# A minibinder against a Pseudomonadota cupin domain-containing protein

The target is a cupin domain-containing protein from Pseudomonadota.

Target sequence: MSDPPDSKPLIATRKKMEAKTFQPPNLDWKVVDVRGTPMKEARVMNGEQGIYSAYYQLPKDTEIKPHKHVAWVQVMVVQGAMSVREGDAVALVRSGGCYFVPPGGQHYEKAIEDTLVLVTSPDP

Starting binder: MTFIEQVFADPGLRRRFRSHLEILRDLARERGNPEEYRLFVEMIAAVDAGDEARTQALYDEWQAVP

Here is the predicted structure of the unmutated complex.
């Protein structure tokens, strides 16, 4: 199964689809400030079912300075690569990979190439 | 709008935030981290008092802890 095909829903009949689908090229992208760093954000879940979720575009070398959250955060690398550091531990997470930051975990992130991520959390 | 501003604007988010503070407080105690323990105890009290400004200040102080 390939990620590149246009993932427009195949359900284009009389039935209304209850599932929500999101395709990054079609989203409402806005420039936001993330800890002093501008990047594009497209929010897809805004508290529905207790879930906040947004896509972010991080140009190569974008850094997100050390920070922490009161809630868990999960990040999926849709395209590109993220370097994730927690203390002395460093991991490189590439397209199709995911990382989970527990509550209170201080971490630093850097986009190693132009990167698209999906971030999900119970907090905005 | 800051995260803390959003917390105080949304009762559901405020309740969840408070619950997360309790978890972090208990973890700080378990790990013997008195500075974080104090911060979370005081943040919970500020949330319960509806004191957004104090909550924001304590949150910022916590963010600065290495």
């Amino acid at each position: 199964m390939s990620d590149p095909p246009d993932s427009k829903p195949l359900i284009a009949t009389r039935k209304k689809m209850e599932a929500k689908t999101f395709q990054p090229p079609n989203l409402d992208w806005k420039v936001v400030d993330v800890r002093g760093t501008p990047m594009k954000e497209a929010r897809v879940m805004n508290g529905e079912q207790g879930i906040y979720s947004a896509y972010y575009q991080l140009p190569k070398d974008t850094e997100i300075k050390p920070h922490k959250h009161v809630a868990w955060v999960q990040v999926m690398v849709v395209q590109g690569a993220m370097s994730v550091r927690e203390g002395d531990a460093v991991a490189l997470v590439r397209s199709g990979g995911c990382y989970f930051v527990p509550p209170g975990g201080q971490h630093y992130e850097k986009a190693i190439e132009d990167t698209l991520v999906l971030v999900t959390s119970p907090d905005p | 709008m800051t995260f803390i501003e959003q917390v105080f604007a949304d009762p559901g988010l405020r309740r969840r935030f408070r619950s997360h503070l309790e978890i972090l407080r208990d973890l700080a105690r378990e790990r013997g981290n008195p500075e974080e323990y104090r911060l979370f105890v005081e943040m919970i009290a500020a949330v319960d008092a509806g004191d957004e400004a104090r909550t924001q200040a304590l949150y910022d102080e916590w963010q600065a802890v290495p």

None of these binders has been made or assayed; all structures and effects on binding are computed predictions.

## Around target Val70 and Pro124

The first variant combines p.Arg16Met and p.Trp62His. In binder helix 2, Arg16 only grazes target Tyr52 and Pro122. In helix 4, Trp62 packs against target Lys68, His69, Val70 and Gly104 and makes a backbone hydrogen bond to Lys68. The pair is predicted to be strongly deleterious, and no reliable binding pose emerges. Histidine probably cannot cover the loop surface that the broad indole does, although the edits are not separated. The starting binder remains the parent sequence.

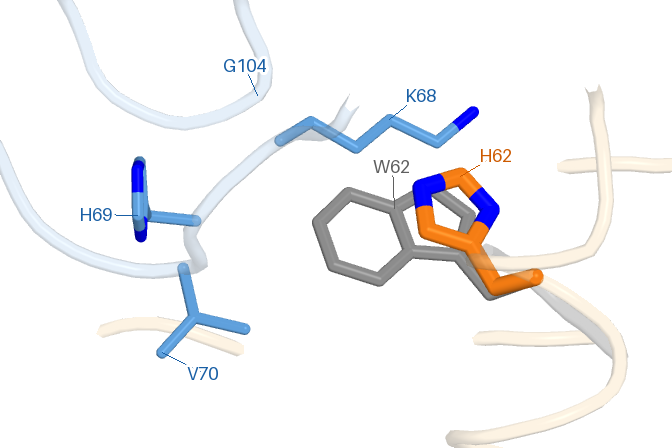
The edit p.Trp62His, overlaid on the parent pose near target Lys68, His69, Val70 and Gly104, with the old side chain gray, the new one orange and target residues blue. Here and below, any dashes link polar atoms that lie close in one sampled model; the discussion ignores those that don't recur across predictions.

Next come p.Phe3Leu in helix 1 and p.Leu13Val in helix 2. Both original residues rest on target Asp123 and Pro124, and Phe3 also reaches Val70. This variant ranks worse. Of these partners, Leu3 and Val13 retain only Pro124, while binder Gln6 leaves Pro124 and binder Glu36 loses its salt bridge to target Lys68. The smaller side chains likely leave this patch underfilled.

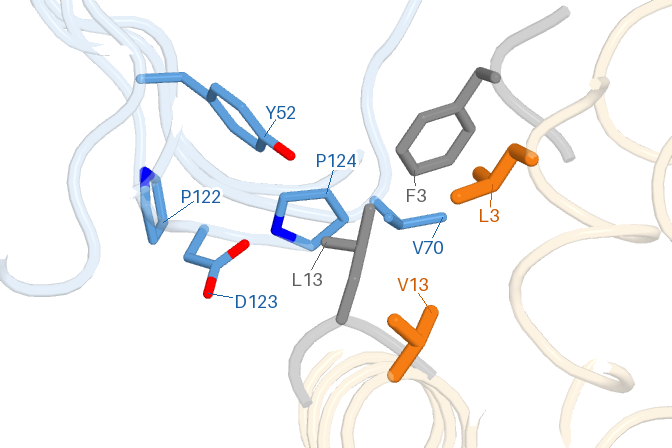
The edits p.Phe3Leu and p.Leu13Val beside target Val70, Asp123 and Pro124.

The edit p.Leu13Arg replaces the same leucine on target Asp123 and Pro124, while p.Pro66Phe changes the binder's terminal residue, which brushes target Gln106. The combination is predicted to be neutral. Arg13 forms a salt bridge with Asp123 and still packs on Pro124; Phe66 merely skims target Lys68 and Gln106. Binder Arg16 and Gln63 gain hydrogen bonds, but Phe3, Gln6 and Glu36 lose contacts, so gains and losses may cancel. Neither edit is kept.

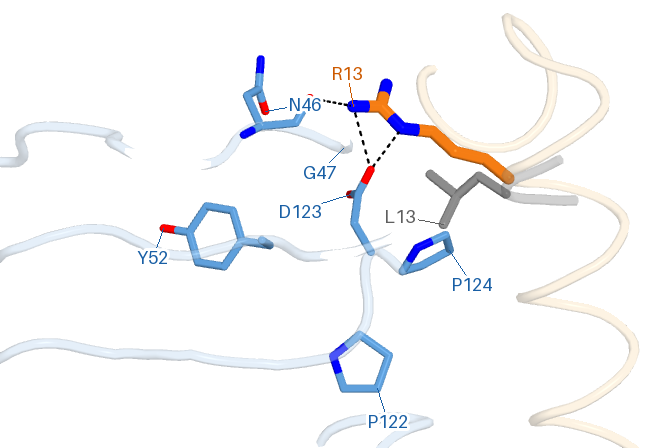
The edit p.Leu13Arg near target Pro122, Asp123 and Pro124.

With p.Phe3Tyr and p.His20Tyr, two binder rings change. Phe3 lies against target Val70, Asp123 and Pro124, and His20, in helix 2, against Val70, Ala71 and Pro122. The variant is superior by the score and becomes the parent sequence. Tyr3 gives up Val70 but hydrogen-bonds to Asp123. Tyr20 keeps the histidine's contacts, extends to target Trp72 and Pro103, and hydrogen-bonds to Trp72. Tyrosine plausibly suits both sites because its ring covers nonpolar surface while its hydroxyl finds a polar partner.

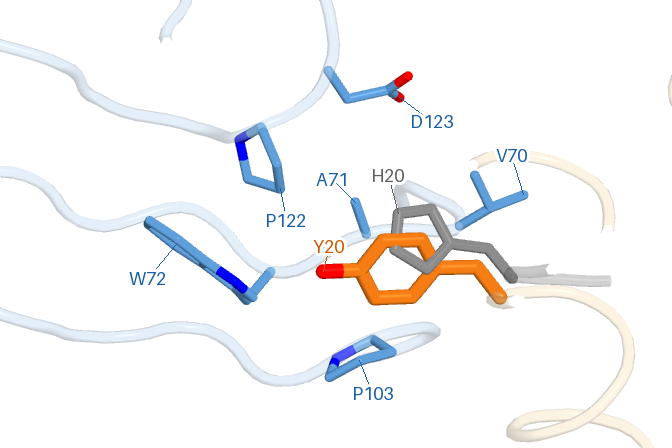
The edit p.His20Tyr among target Val70, Ala71, Trp72, Pro103 and Pro122.

## The target's Pro122 backbone and Lys68 loop

In this parent sequence, binder Arg16 hydrogen-bonds to the backbone of target Pro122, and Met1 has no stable partner. Applying p.Met1Arg and p.Arg16Lys is predicted to be neutral, and the parent sequence stands. Arg1 also stays off the target, while Lys16 preserves the hydrogen bond and packs on Pro122. One long, positive side chain apparently substitutes for the other.

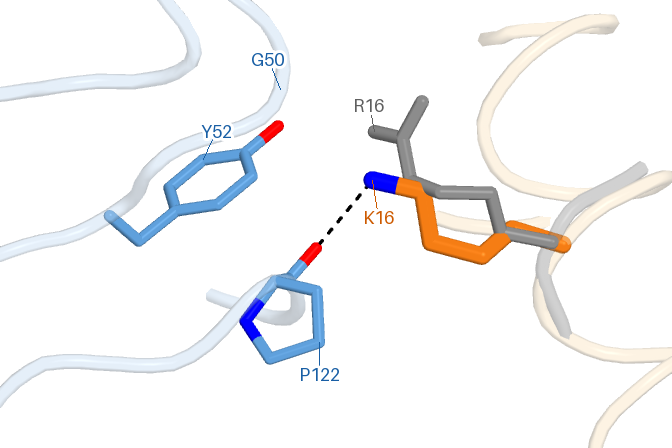
The edit p.Arg16Lys near target Tyr52 and Pro122.

Toward the binder's C terminus, p.Gln63Trp and p.Val65Asp alter residues that both hydrogen-bond to target Lys68: Gln63 to its backbone, Val65 through a backbone bond. Together they are expected to hurt. Asp65 keeps its bond, but Trp63 packs on target Arg35 instead. Binder Tyr59 gains contact with target Val70, and Arg16 loses its bond to Pro122. The new packing seemingly does not repay the lost hydrogen bonds.

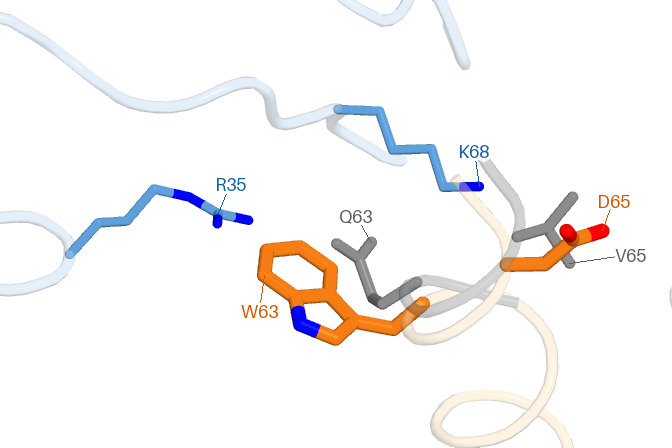
The edits p.Gln63Trp and p.Val65Asp with target Arg35 and Lys68.

Another variant pairs p.Phe17His, where helix 2 packs on target Val70, with p.Gln63Asn, at the glutamine bonded to the target's Lys68 backbone. It ranks far worse. His17 still meets Val70, but Asn63 hardly reaches Lys68. Asparagine, one methylene shorter, may be unable to span the gap, and a polar imidazole is probably a poorer neighbor for valine than a phenyl ring.

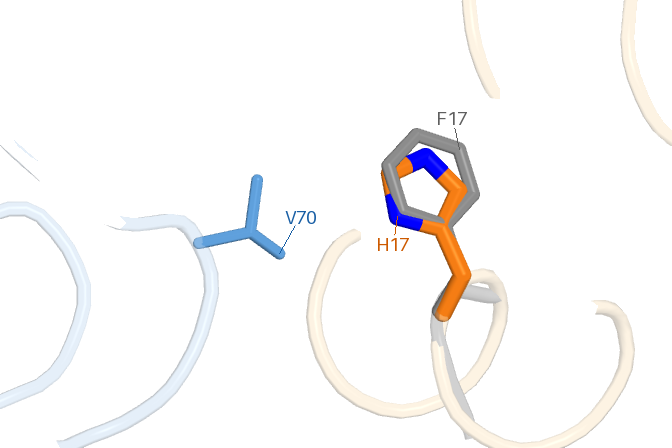
The edit p.Phe17His against target Val70.

## Helix 2 from target Pro103 to Asp123

The edits p.Tyr20Phe and p.Leu24Thr affect adjacent turns of binder helix 2. Tyr20 hydrogen-bonds to target Trp72 amid broad packing, and Leu24 covers target Val70 and Pro103. The result is inferior by the score. Phe20 loses Trp72 and Pro103, though it picks up Asp123. Thr24 stays on Pro103 and trades packing on Val70 for a hydrogen bond to its backbone. Binder Leu27 and Arg31 now reach Pro103, while Tyr3 leaves Pro124. Either the missing hydroxyl or the reduced nonpolar bulk could be responsible.

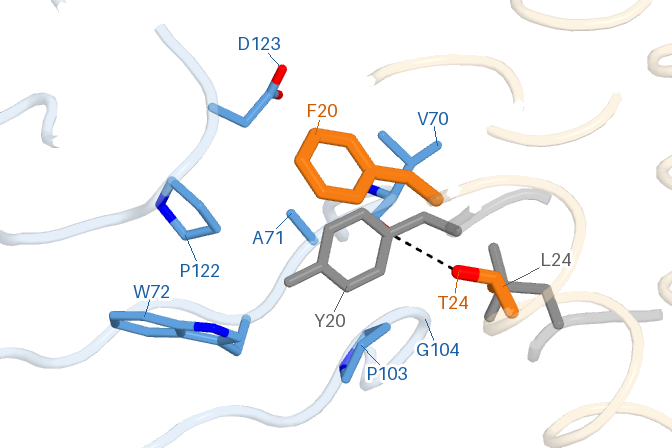
The edits p.Tyr20Phe and p.Leu24Thr near target Val70, Trp72, Pro103 and Pro122.

Binder Arg16, bonded to the target's Pro122 backbone, changes again in p.Arg16Leu, alongside p.Pro66Arg at the proline grazing target Gln106. This pair is predicted to destabilize the complex severely. The model finds no trustworthy pose, so contacts offer no explanation and neither edit can be singled out.

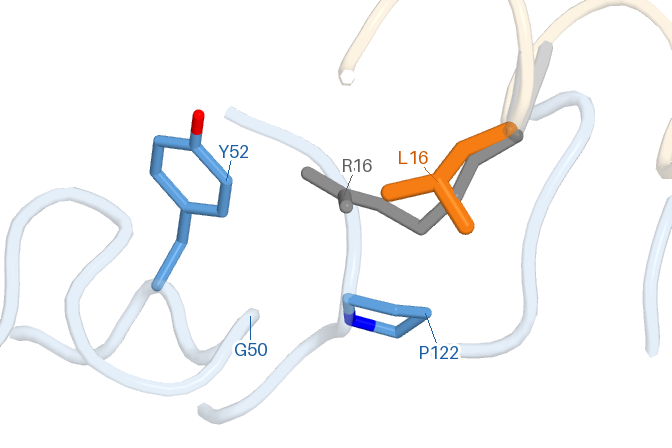
The edit p.Arg16Leu, overlaid on the parent pose near target Tyr52 and Pro122.

Charges shift with p.Arg16Glu and p.Phe17Lys, which replace the binder's hydrogen-bond donor to target Pro122 and a ring resting on target Val70. The variant is expected to hurt. Glu16 scarcely contacts Pro122. Lys17 takes over the backbone bond and forms a salt bridge with target Asp123, but leaves Val70, which binder Tyr3 now touches. A salt bridge may be poor compensation for nonpolar packing, especially with a new negative charge near Asp123.

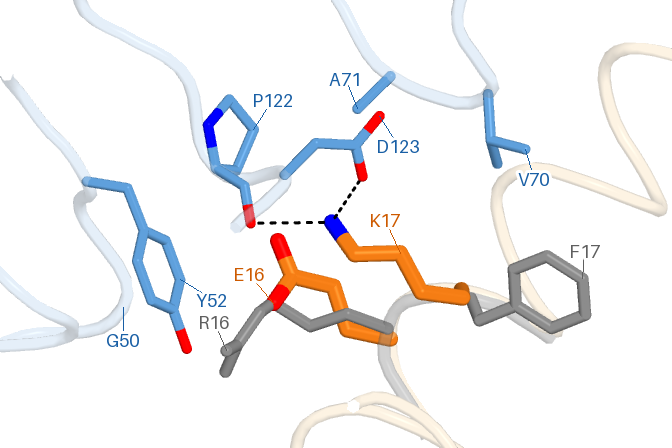
The edits p.Arg16Glu and p.Phe17Lys near target Val70, Pro122 and Asp123.

The edit p.Arg16Met returns, now with p.Val65Leu. Binder Arg16 bonds to the backbone of target Pro122, and Val65 makes a backbone bond to target Lys68. This combination is predicted to be beneficial, and both edits enter the parent sequence. Met16 packs on Pro122 and Asp123, Leu65 keeps the backbone bond, and binder Trp62 loses contact with target His69. Flexible, nonpolar methionine may fit against proline better than a charged group does, though Leu65 could contribute. The result also points to p.Trp62His as the likelier problem in the first variant.

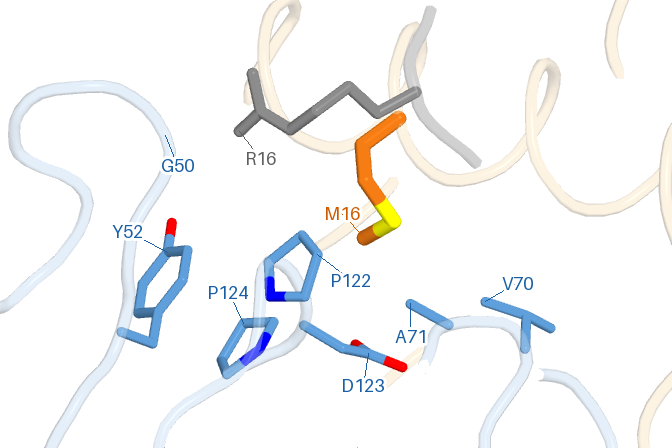
The edit p.Arg16Met beside target Pro122 and Asp123.

From this parent sequence, p.Met16Lys replaces the methionine lying on target Pro122 and Asp123, and p.Leu27Met changes a helix 2 residue with no steady target contact. The variant ranks worse. Lys16 hydrogen-bonds to the Pro122 backbone but loses the packing, while Met27 only brushes target Pro103. Here packing appears to be worth more than the hydrogen bond.

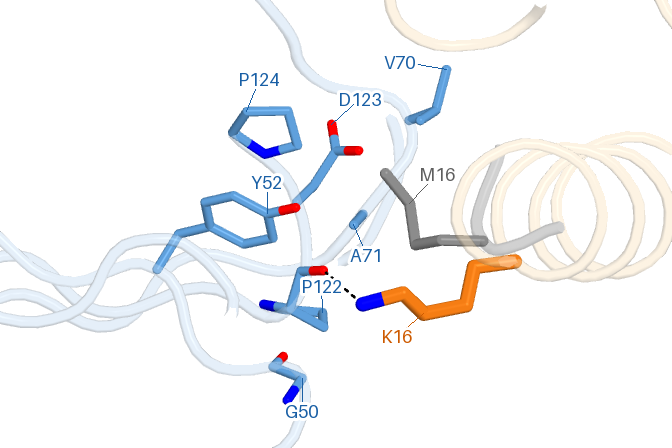
The edit p.Met16Lys near target Pro122 and Asp123.

## Target Asp123 and the loops around Val70

Binder Tyr3 packs on target Asp123 and hydrogen-bonds to it, whereas Pro66 lightly touches target Lys68 and Gln106. The variant carrying p.Tyr3Phe and p.Pro66Val is predicted to be strongly deleterious and has no dependable pose. Phenylalanine lacks the hydroxyl for that bond, but the starting binder docks with Phe3, so this loss may be only part of the cause.

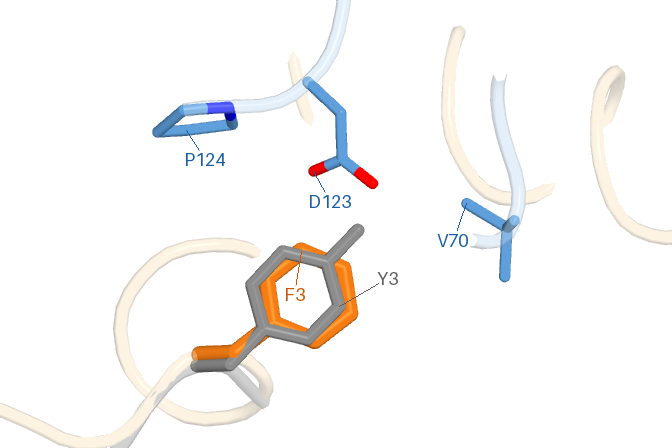
The edit p.Tyr3Phe, overlaid on the parent pose near target Val70, Asp123 and Pro124.

Next, p.Met16Lys again removes the methionine from target Pro122 and Asp123, this time with p.Pro34Ala, at a helix 3 position without steady target contact. The pair is inferior by the score. Lys16 bonds to and packs on Pro122 but misses Asp123, Ala34 stays off the target, and binder Trp62 regains target His69. The same outcome with a different companion edit strengthens the inference that position 16 favors methionine over lysine.

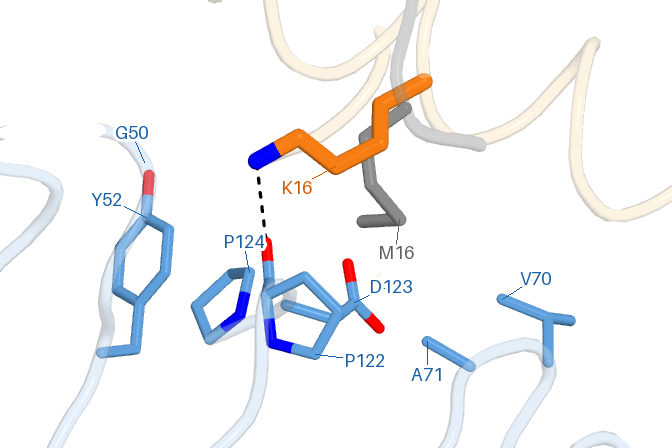
The edit p.Met16Lys beside target Pro122 and Asp123.

Larger rings arrive with p.Tyr20Trp and p.Leu27Tyr. Binder Tyr20 packs on target Val70, Ala71, Trp72, Pro103 and Pro122 and hydrogen-bonds to Trp72; Leu27 has no lasting partner. The edits are expected to hurt. Trp20 keeps the packing but not the hydrogen bond, and Tyr27 settles on Pro103. As with Phe20, this suggests that the tyrosine hydroxyl matters, although both variants carry a second edit.

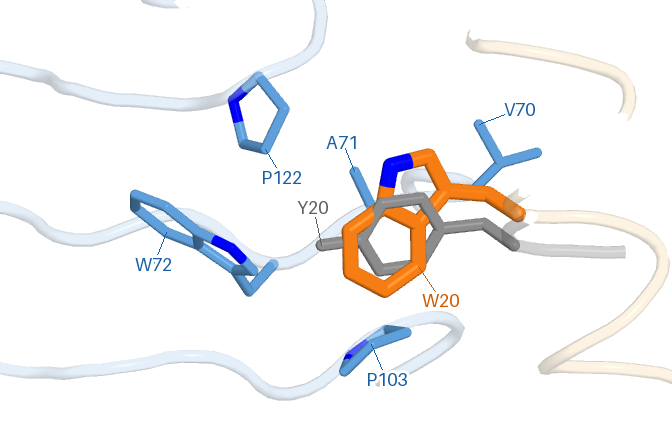
The edit p.Tyr20Trp among target Val70, Ala71, Trp72, Pro103 and Pro122.

The edit p.Leu24Phe enlarges the binder residue on target Val70 and Pro103, while p.Leu65Ala trims the one backbone-bonded to target Lys68. The variant ranks far worse and yields no credible pose. A rigid ring might crowd the space that leucine fills, but without contacts this is conjecture, and Ala65 may share the blame.

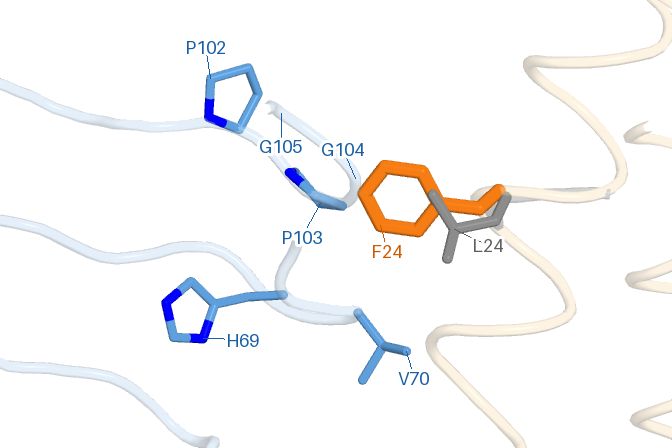
The edit p.Leu24Phe, overlaid on the parent pose near target Val70, Pro103 and Gly104.

The pairing of p.Tyr3Phe with p.Leu21Gln changes the tyrosine bonded to target Asp123 and a helix 2 leucine that skims target Val70. It is predicted to destabilize the complex greatly. Phe3 packs on Val70, Asp123 and Pro124 without the hydrogen bond, and Gln21 remains marginal. Binder Met16 loses Asp123, and Tyr20 loses packing on target Trp72 and Pro122. The Tyr3 hydroxyl may help seat the whole binder, though a polar Gln21 could also disturb helix 2.

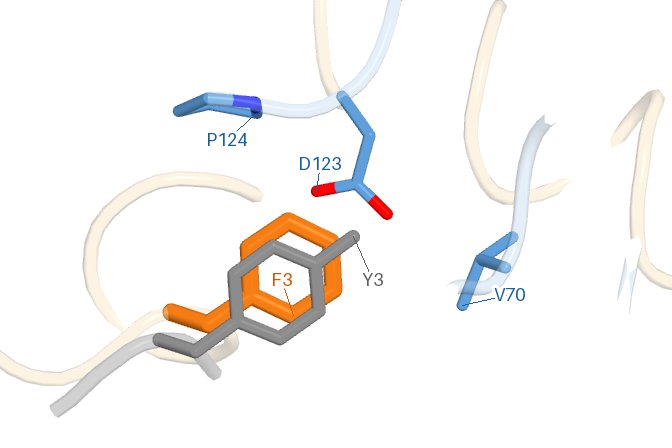
The edit p.Tyr3Phe beside target Val70, Asp123 and Pro124.

## The whole interface

The best design carries p.Phe3Tyr, p.Arg16Met, p.His20Tyr and p.Val65Leu. It ranks far better than the starting binder, and its interface is predicted with confidence.

Final binder: MTYIEQVFADPGLRRMFRSYLEILRDLARERGNPEEYRLFVEMIAAVDAGDEARTQALYDEWQALP

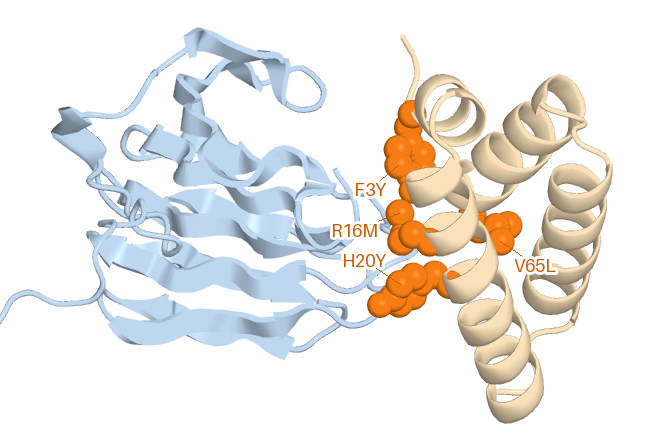
The final complex, with the target pale blue, the binder pale orange and side chains that differ from the start as orange spheres.

The predictions favor nonpolar packing across the target's loops, secured by well-placed hydrogen bonds. Binder positions 3 and 20 favor tyrosine, bonded to target Asp123 and Trp72 respectively. Between them, Leu13 rests on target Pro124, where arginine also seems tolerated, and flexible Met16 covers Pro122 and Asp123. Target Val70 is best served by hydrophobic neighbors: binder Phe17, Leu24 and the large ring of Trp62. At target Lys68, the predictions favor the reach of binder Gln63, along with backbone bonds from Trp62 and Leu65.

Because the edits come in pairs, individual preferences remain inferences. The predictions disfavor removing either tyrosine hydroxyl, shrinking residues 3, 13, 62 or 63, resizing Leu24, and putting charged or polar side chains in place of Met16 or Phe17. No variant that adds a salt bridge to target Asp123 or extra contact from binder position 27 brings a predicted gain.